The target is a MerR family transcriptional regulator from Bacillales.

Target sequence: MSYTVKDISTKTGVTAHTLRFYEKQGVLPYAERTKNGIRMYDESSIEWIETILALRSTGIPLADLKHYVDLYKEGDSTLQQRKEIMNNHKVKVEEQILQLIKTLGRINYKMALYDVQLEELERSNCTL

Starting nanobody (VHH), numbered sequentially along the chain: QWQLVESGGGLVQAGGSLRLSCTASGFSFRNFRVGWYRQTAGNEREWVAFIGPFGKTNYADSVKGRFTISRDNAKNTVYLQMNSLKPEDTAVYYCAARPDSPFLTRLSLKYYWGQGTPVTVSS

Predicted complex (target, then binder):
Amino acid sequence: MSYTVKDISTKTGVTAHTLRFYEKQGVLPYAERTKNGIRMYDESSIEWIETILALRSTGIPLADLKHYVDLYKEGDSTLQQRKEIMNNHKVKVEEQILQLIKTLGRINYKMALYDVQLEELERSNCTL
Amino acid sequence: QWQLVESGGGLVQAGGSLRLSCTASGFSFRNFRVGWYRQTAGNEREWVAFIGPFGKTNYADSVKGRFTISRDNAKNTVYLQMNSLKPEDTAVYYCAARPDSPFLTRLSLKYYWGQGTPVTVSS
């Protein structure tokens, strides 16, 4: 099954303009063209595109993605270098998770304080 | 229907050459890793060579320097040029293709196989 840029945009929520930009930056798989010049991606390309979008959403620099894809094009001799790029981003995503956990702890503490304040307010209304 | 068709096999004298072709119909090779395997009677298929979507090649040690794999994406075809053939190169040669991607995991396990083309190298 083949997919247009519009099909992928509908599925992922990312604009056709953004996908075209990523294609020009050399980070997307090759697209076949119809006789009318319409870009078509095969089904095997969908995971590639979705993964790029996920990595971008967690802050991987576009230059690192370009470098990673260029290393892939050089063949299996670059597997260790590609692993290092992914490990570096993994560490950054782990740091993001830790910061979200800390923020959630602050929110939970505030929720507990509200419960106390509301209970005090209810007692005050009842004595009146 | 997706199909791989091999051609170019036959009988050749030791020291001779053959060129195998593998053409895909129903799908494009462009984002595929394509390779050649060979099999003698009673044995498992042995990997020979593959070529990635961007032209990087890999060869089994037994064929390095004698065999050359190449691709022509416009013709949807991959070639195996076999030179300095030896009797031990006698086998049925199979074309195999799978998607190749830095990000694919489970989808990249789907292989397409050809029917095979026999090669006999006489001494």
């Amino acid at each position: 099954m083949s997919y247009t840029v519009k099909d992928i945009s509908t599925k992922t929520g990312v604009t056709a303009h953004t996908l075209r930009f990523y294609e020009k930056q050399g980070v997307l798989p090759y697209a076949e063209r119809t006789k009318n010049g319409i870009r078509m991606y095969d089904e095997s390309s969908i995971e590639w595109i979705e993964t790029i979008l996920a990595l971008r959403s967690t802050g991987i620099p576009l230059a690192d993605l370009k470098h990673y894809v260029d290393l892939y094009k050089e063949g299996d001799s670059t597997l260790q270098q590609r692993k290092e790029i992914m490990n570096n981003h993994k560490v950054k995503v782990e740091e993001q998770i830790l910061q979200l956990i800390k923020t959630l702890g602050r929110i939970n503490y505030k929720m507990a304080l509200y419960d106390v304040q509301l209970e005090e307010l209810e007692r005050s209304n009842c004595t009146l | 229907q997706w199909q791989l068709v091999e051609s170019g096999g036959g009988l050749v004298q030791a020291g001779g050459s053959l060129r195998l072709s593998c053409t895909a119909s129903g799908f494009s090779f462009r984002n595929f890793r394509v390779g050649w395997y060979r099999q003698t009677a009673g044995n498992e298929r042995e990997w020979v060579a593959f070529i990635g979507p961007f032209g990087k090649t890999n060869y089994a040690d037994s064929v390095k320097g004698r065999f050359t794999i190449s691709r022509d994406n416009a013709k949807n075809t991959v070639y195996l040029q076999m030179n300095s053939l030896k009797p031990e190169d006698t086998a049925v040669y199979y074309c195999a293709a799978r998607p190749d991607s830095p990000f694919l995991t489970r989808l990249s396990l789907k292989y397409y196989w050809g029917q095979g083309t026999p090669v006999t190298v006489s001494s």

All structures and binding outcomes here come from computation rather than measurement.

## Variant 1

Following Ser101 to Pro and Pro102 to Met, the nanobody is predicted to bind far more weakly than the starting template. In CDR3, Pro102 originally rests against target Trp48, Tyr68 and Tyr72. The variant cannot be placed reliably, so its contacts are unknown.

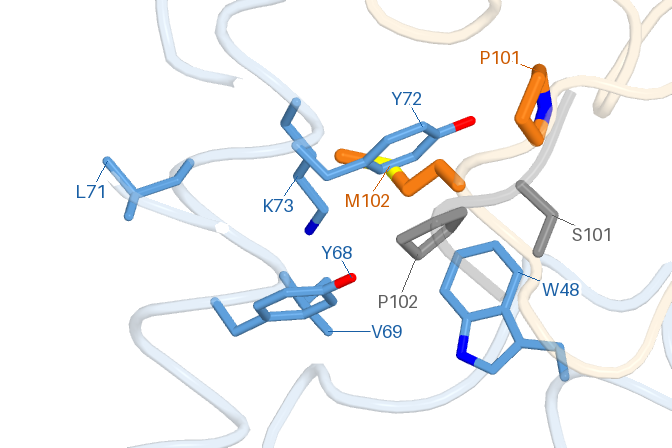
Ser101 to Pro and Pro102 to Met overlaid on the template pose near target Trp48, Tyr68 and Tyr72, with old side chains gray, new ones orange and target residues blue. The close-ups each come from a single predicted structure, whose polar contacts are dashed; the text follows the consensus of the predictions, so the two can differ.

## Variant 2

The form carrying Ser101 to Gly and Leu104 to Pro is predicted to grip more tightly and becomes the template. The Gly101 backbone gains a hydrogen bond to target Tyr72, which serine only grazed, while Pro104 makes no lasting contact. Either substitution may favor a suitable CDR3 shape.

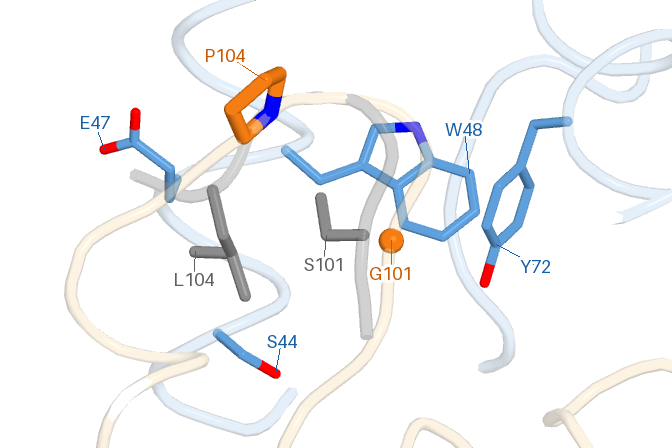
Ser101 to Gly and Leu104 to Pro, with target Ser44, Glu47, Trp48 and Tyr72.

## Variant 3

Modelling estimates that Phe32 to Asn, Gly101 to Leu and Pro102 to Leu greatly diminish binding. Leu102 reaches additional target residues, including Pro29 and Val69, but the pose shifts and position 101 loses its hydrogen bond. The leucines may be too bulky for the original fit.

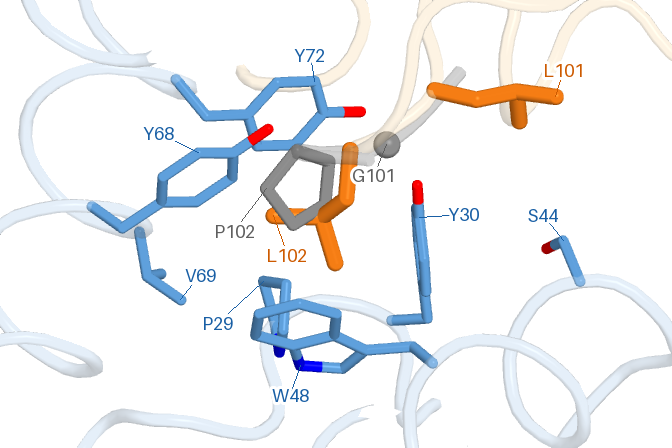
Gly101 to Leu and Pro102 to Leu, with target Pro29, Trp48, Val69 and Tyr72.

## Variant 4

With Pro53 to Trp, Phe54 to Asn and Pro102 to Leu, predicted binding goes down sharply. The template's Phe54 and Pro102 both lie against target Trp48 and Tyr72. Losing these rings plausibly weakens nonpolar packing, although no dependable pose emerges to show it.

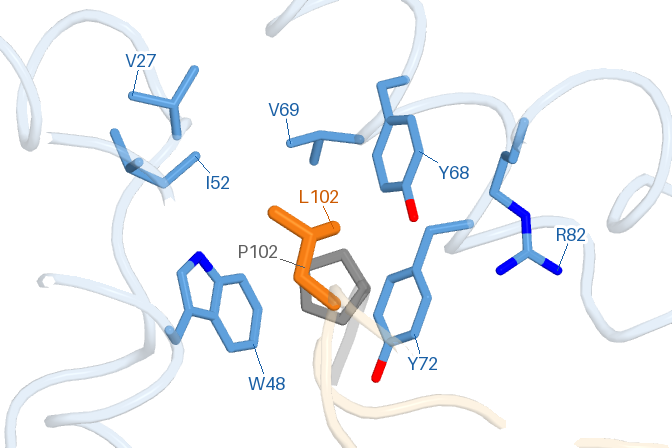
Pro102 to Leu, with target Trp48, Tyr68 and Tyr72.

## Variant 5

For Asn31 to Phe, Gly52 to Met and Arg106 to Ser, the computed effect on binding is favorable, and all three enter the template. In CDR1, position 31 trades hydrogen bonds to target Tyr30 and Ser45 for packing against target Pro29, Ser45 and Trp48. In CDR2, Met52 reaches target Tyr72 and Gly75, which glycine did not. Position 106 stays out of contact, so added nonpolar burial seems the likeliest explanation.

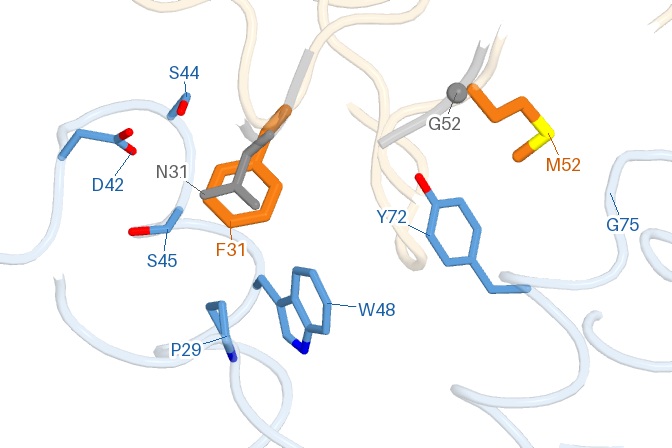
Asn31 to Phe and Gly52 to Met, with target Pro29, Trp48, Tyr72 and Gly75.

## Variant 6

Following Phe31 to Asn, Met52 to Gly and Leu109 to Thr, the nanobody is expected to bind more weakly. Asn31 recovers its hydrogen bonds, the packing by Phe31 and Met52 disappears, and position 109 remains off the interface. This suggests that the packing outweighs those bonds.

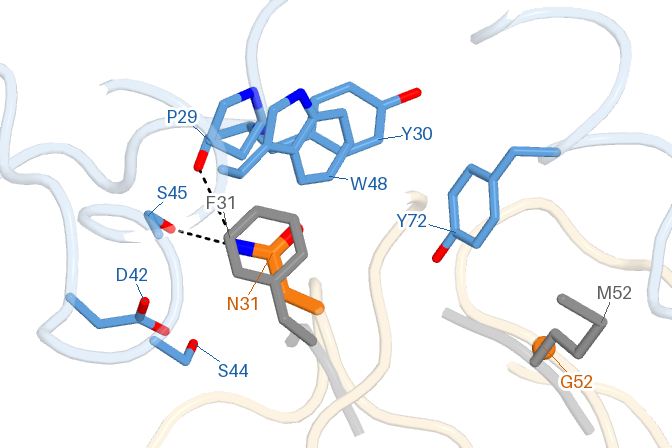
Phe31 to Asn and Met52 to Gly, with target Tyr30, Ser45, Trp48 and Tyr72.

## Variant 7

The form with Gly101 to Val, Pro102 to Met and Thr105 to Ala has a much looser predicted grip. Met102 adds contacts with target Ile52 and Val69, but binder position 105 leaves target Glu47, and binder Met52 leaves target Tyr72. Extra reach may not compensate for replacing a loop-shaping glycine and proline.

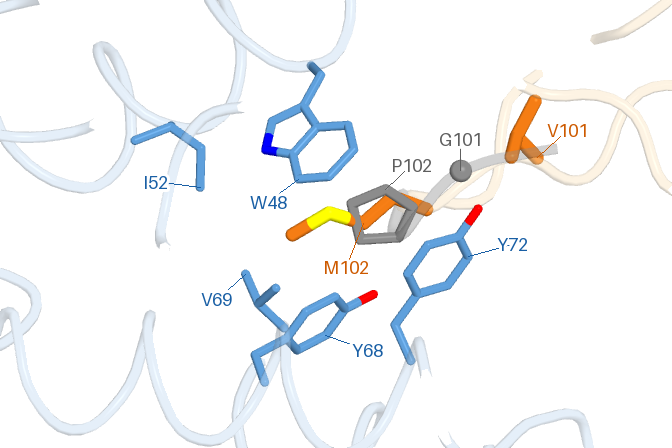
Gly101 to Val and Pro102 to Met, with target Ile52, Val69 and Tyr72.

## Variant 8

Asp100 to Leu and Pro102 to Val are estimated to diminish binding severely. The template's Asp100 side chain hydrogen-bonds to target Tyr72, which leucine's cannot do, and valine lacks proline's backbone constraint. Both explanations are tentative because the variant's placement is uncertain.

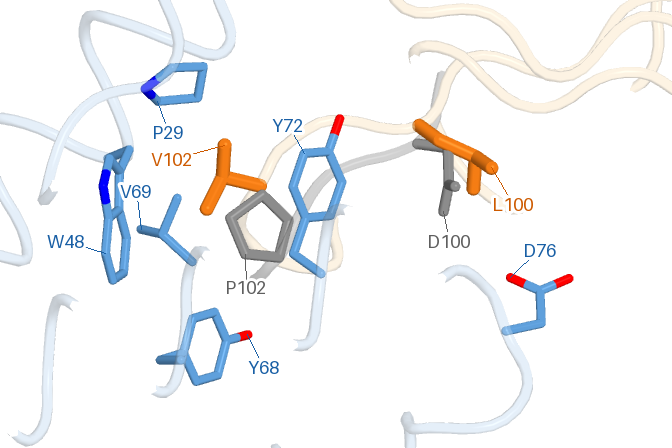
Asp100 to Leu and Pro102 to Val, with target Trp48, Tyr68 and Tyr72.

## Variant 9

With Asp100 to Val and Gly101 to Ala, modelled binding falls steeply. Val100 bonds to target Tyr72 only through its backbone, and binder Met52, Phe54 and Pro102 each lose packing against a target aromatic residue. A new salt bridge from binder Arg98 to target Asp76 apparently cannot compensate.

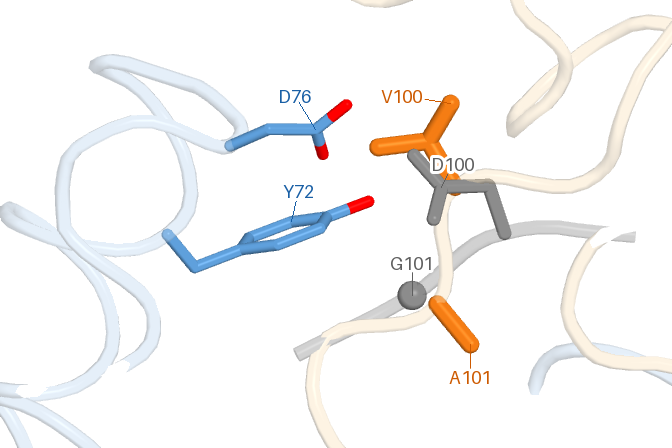
Asp100 to Val and Gly101 to Ala, with target Tyr72 and Asp76.

## Variant 10

For Arg30 to Lys, Arg33 to Asn and Phe103 to Tyr, the predicted effect is strongly unfavorable. The template's Arg30 and Arg33 pair with target Glu32 and Asp76, respectively. Its Phe103 sits among target Trp48, Thr51, Ile52, Leu55, Tyr68 and Met86, a largely nonpolar pocket that may resist a hydroxyl. Without a reliable pose, the cause remains unresolved.

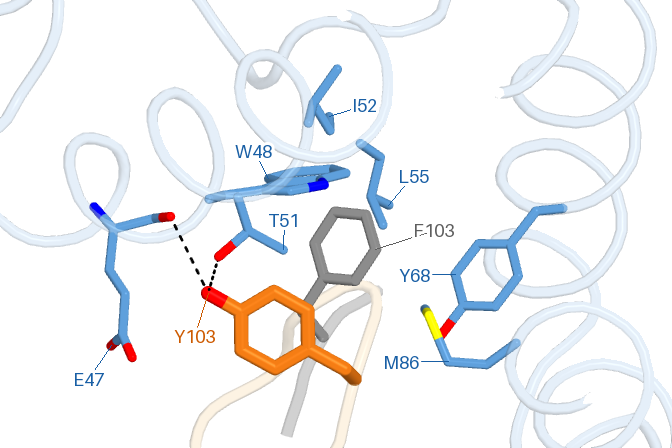
Phe103 to Tyr, with target Trp48, Ile52, Leu55, Tyr68 and Met86.

## Variant 11

Following Phe50 to Arg, Met52 to Val and Asp100 to Trp, the nanobody is predicted to bind more weakly. Target Asp76 gains a salt bridge from Arg50 and a hydrogen bond from Trp100. However, the shorter Val52 misses target Tyr72 and Gly75, and the Asp100 side-chain bond is gone, losses that may outweigh the gains.

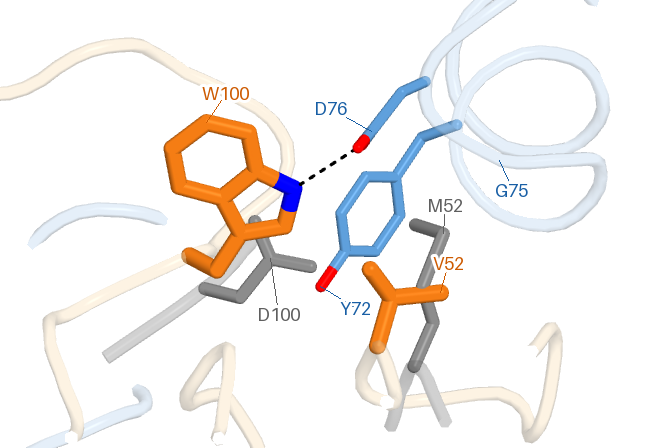
Met52 to Val and Asp100 to Trp, with target Tyr72, Gly75 and Asp76.

## Variant 12

The form bearing Arg33 to Trp and Lys56 to Trp is modelled as gripping far less tightly. The Arg33 salt bridge to target Asp76 disappears, and the binder repositions. Position 56 exchanges target Glu74 for target Pro29, Trp48, Tyr72 and Lys73, perhaps competing with binder Phe31, which loses part of its packing.

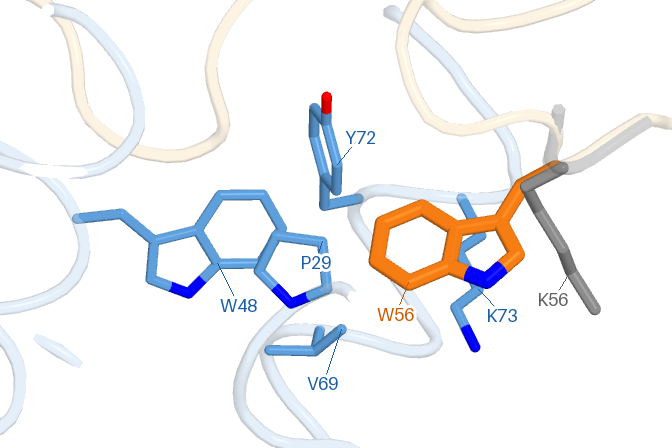
Lys56 to Trp near target Pro29, Trp48, Tyr72 and Lys73, with the template overlaid on the new pose.

## Variant 13

Calculation indicates that Phe31 to Glu, Asp100 to Ser and Pro102 to Leu greatly reduce binding. Glu31 retains only the contact with target Trp48, a probably poor setting for a charge. Ser100 bonds to target Tyr72 through its backbone alone, while Leu102 keeps proline's contacts and adds target Val69.

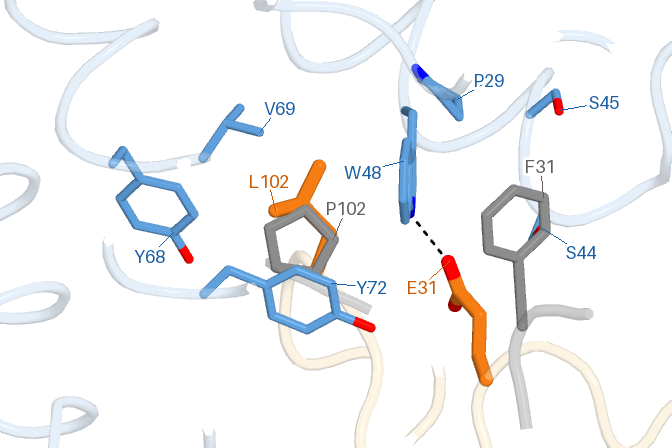
Phe31 to Glu and Pro102 to Leu, with target Trp48, Tyr68, Val69 and Tyr72.

## Variant 14

With Phe31 to Ser, Arg33 to Asn and Asp100 to Arg, expected binding drops sharply. Arg100 takes over the salt bridge to target Asp76, but Ser31 only brushes the surface, and binder Met52 and Pro102 lose some packing. Relocating the charge pair seems insufficient when nonpolar contacts are also lost.

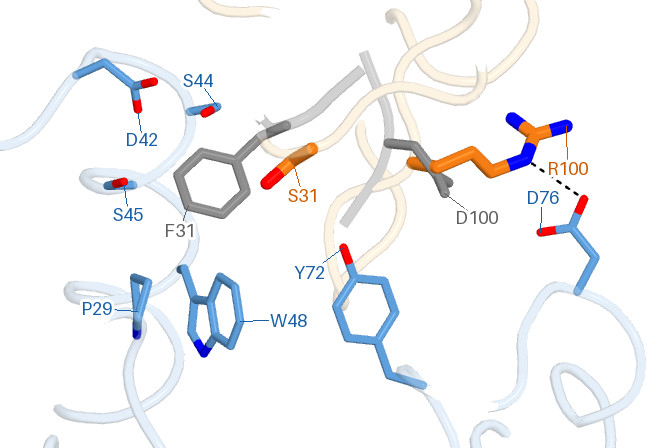
Phe31 to Ser and Asp100 to Arg, with target Trp48, Tyr72 and Asp76.

## Variant 15

For Thr105 to Ile, Leu107 to Pro and Leu109 to Thr, the computed effect on binding is favorable, and all three join the template. None of the new residues contacts the target consistently, and position 105 gives up target Glu47. The backbone of binder Pro102 gains a hydrogen bond to target Arg82, so the benefit may arise indirectly through CDR3 shape.

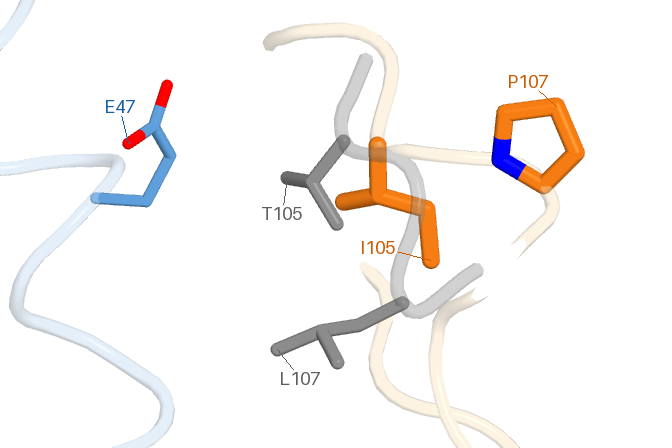
Thr105 to Ile and Leu107 to Pro, with target Glu47.

## Variant 16

Following Phe31 to Asn, Asn58 to Glu and Pro104 to Ala, predicted binding is far weaker. Position 31 again swaps packing for hydrogen bonds, while Glu58 and Ala104 make no persistent contact. Binder Pro102 loses target Arg82 and binder Phe103 loses target Met86, possibly because Ala104 loosens the loop.

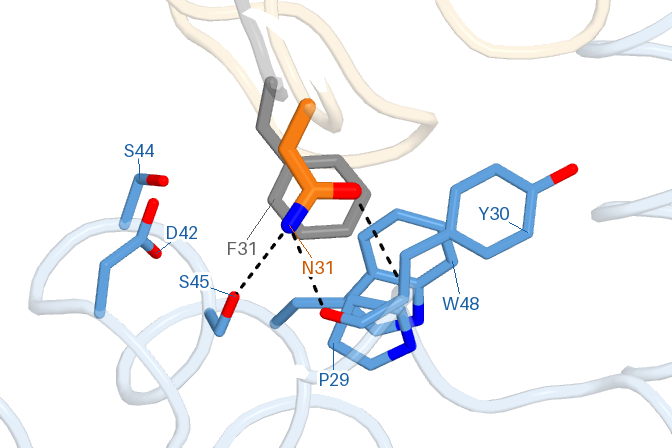
Phe31 to Asn, with target Pro29, Tyr30, Ser45 and Trp48.

## Variant 17

The form with Arg30 to His, Asp100 to Glu and Pro102 to Val is predicted to grip much less tightly. The replaced residues supplied a salt bridge to target Glu32 and hydrogen bonds to target Tyr30, Tyr68, Tyr72 and Arg82. The new pose is too uncertain to show which survive.

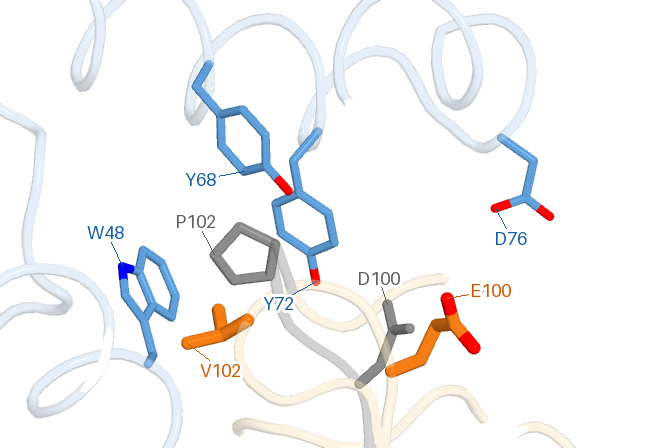
Asp100 to Glu and Pro102 to Val overlaid on the template pose, with target Trp48, Tyr68, Tyr72 and Asp76.

## Final design

The best design is variant 15, which also carries the substitutions of variants 2 and 5 and is predicted to bind far better than the start.

Final sequence: QWQLVESGGGLVQAGGSLRLSCTASGFSFRFFRVGWYRQTAGNEREWVAFIMPFGKTNYADSVKGRFTISRDNAKNTVYLQMNSLKPEDTAVYYCAARPDGPFPISPSTKYYWGQGTPVTVSS

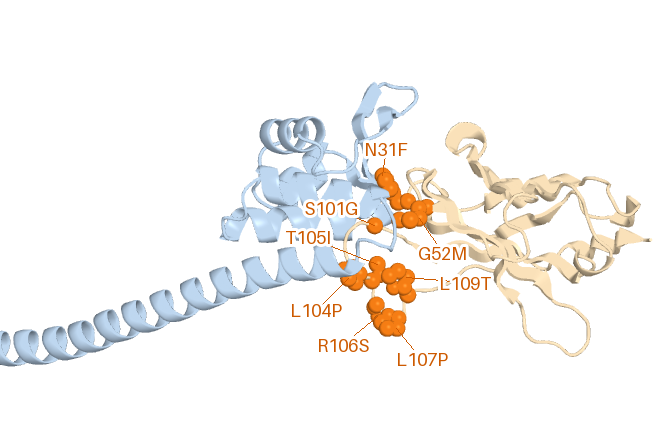
The final complex, with the target pale blue, the binder pale orange and side chains that differ from the start as orange spheres.

The predictions favor nonpolar coverage of target Trp48, Tyr68 and Tyr72, supplied by aromatic rings at binder positions 31, 54 and 103, a long methionine at 52 and proline at 102. Around this core, they favor binder arginines at 30 and 33 facing target Glu32 and Asp76, and aspartate at 100 bonding to target Tyr72. Binder Gly101, Pro104 and Pro107 may help shape CDR3.

The predictions disfavor replacing binder Pro102, Asp100 or Arg33, enlarging Gly101, or making position 31 polar, even when new contacts appear. Because every variant combines substitutions, these preferences for individual positions remain inferences.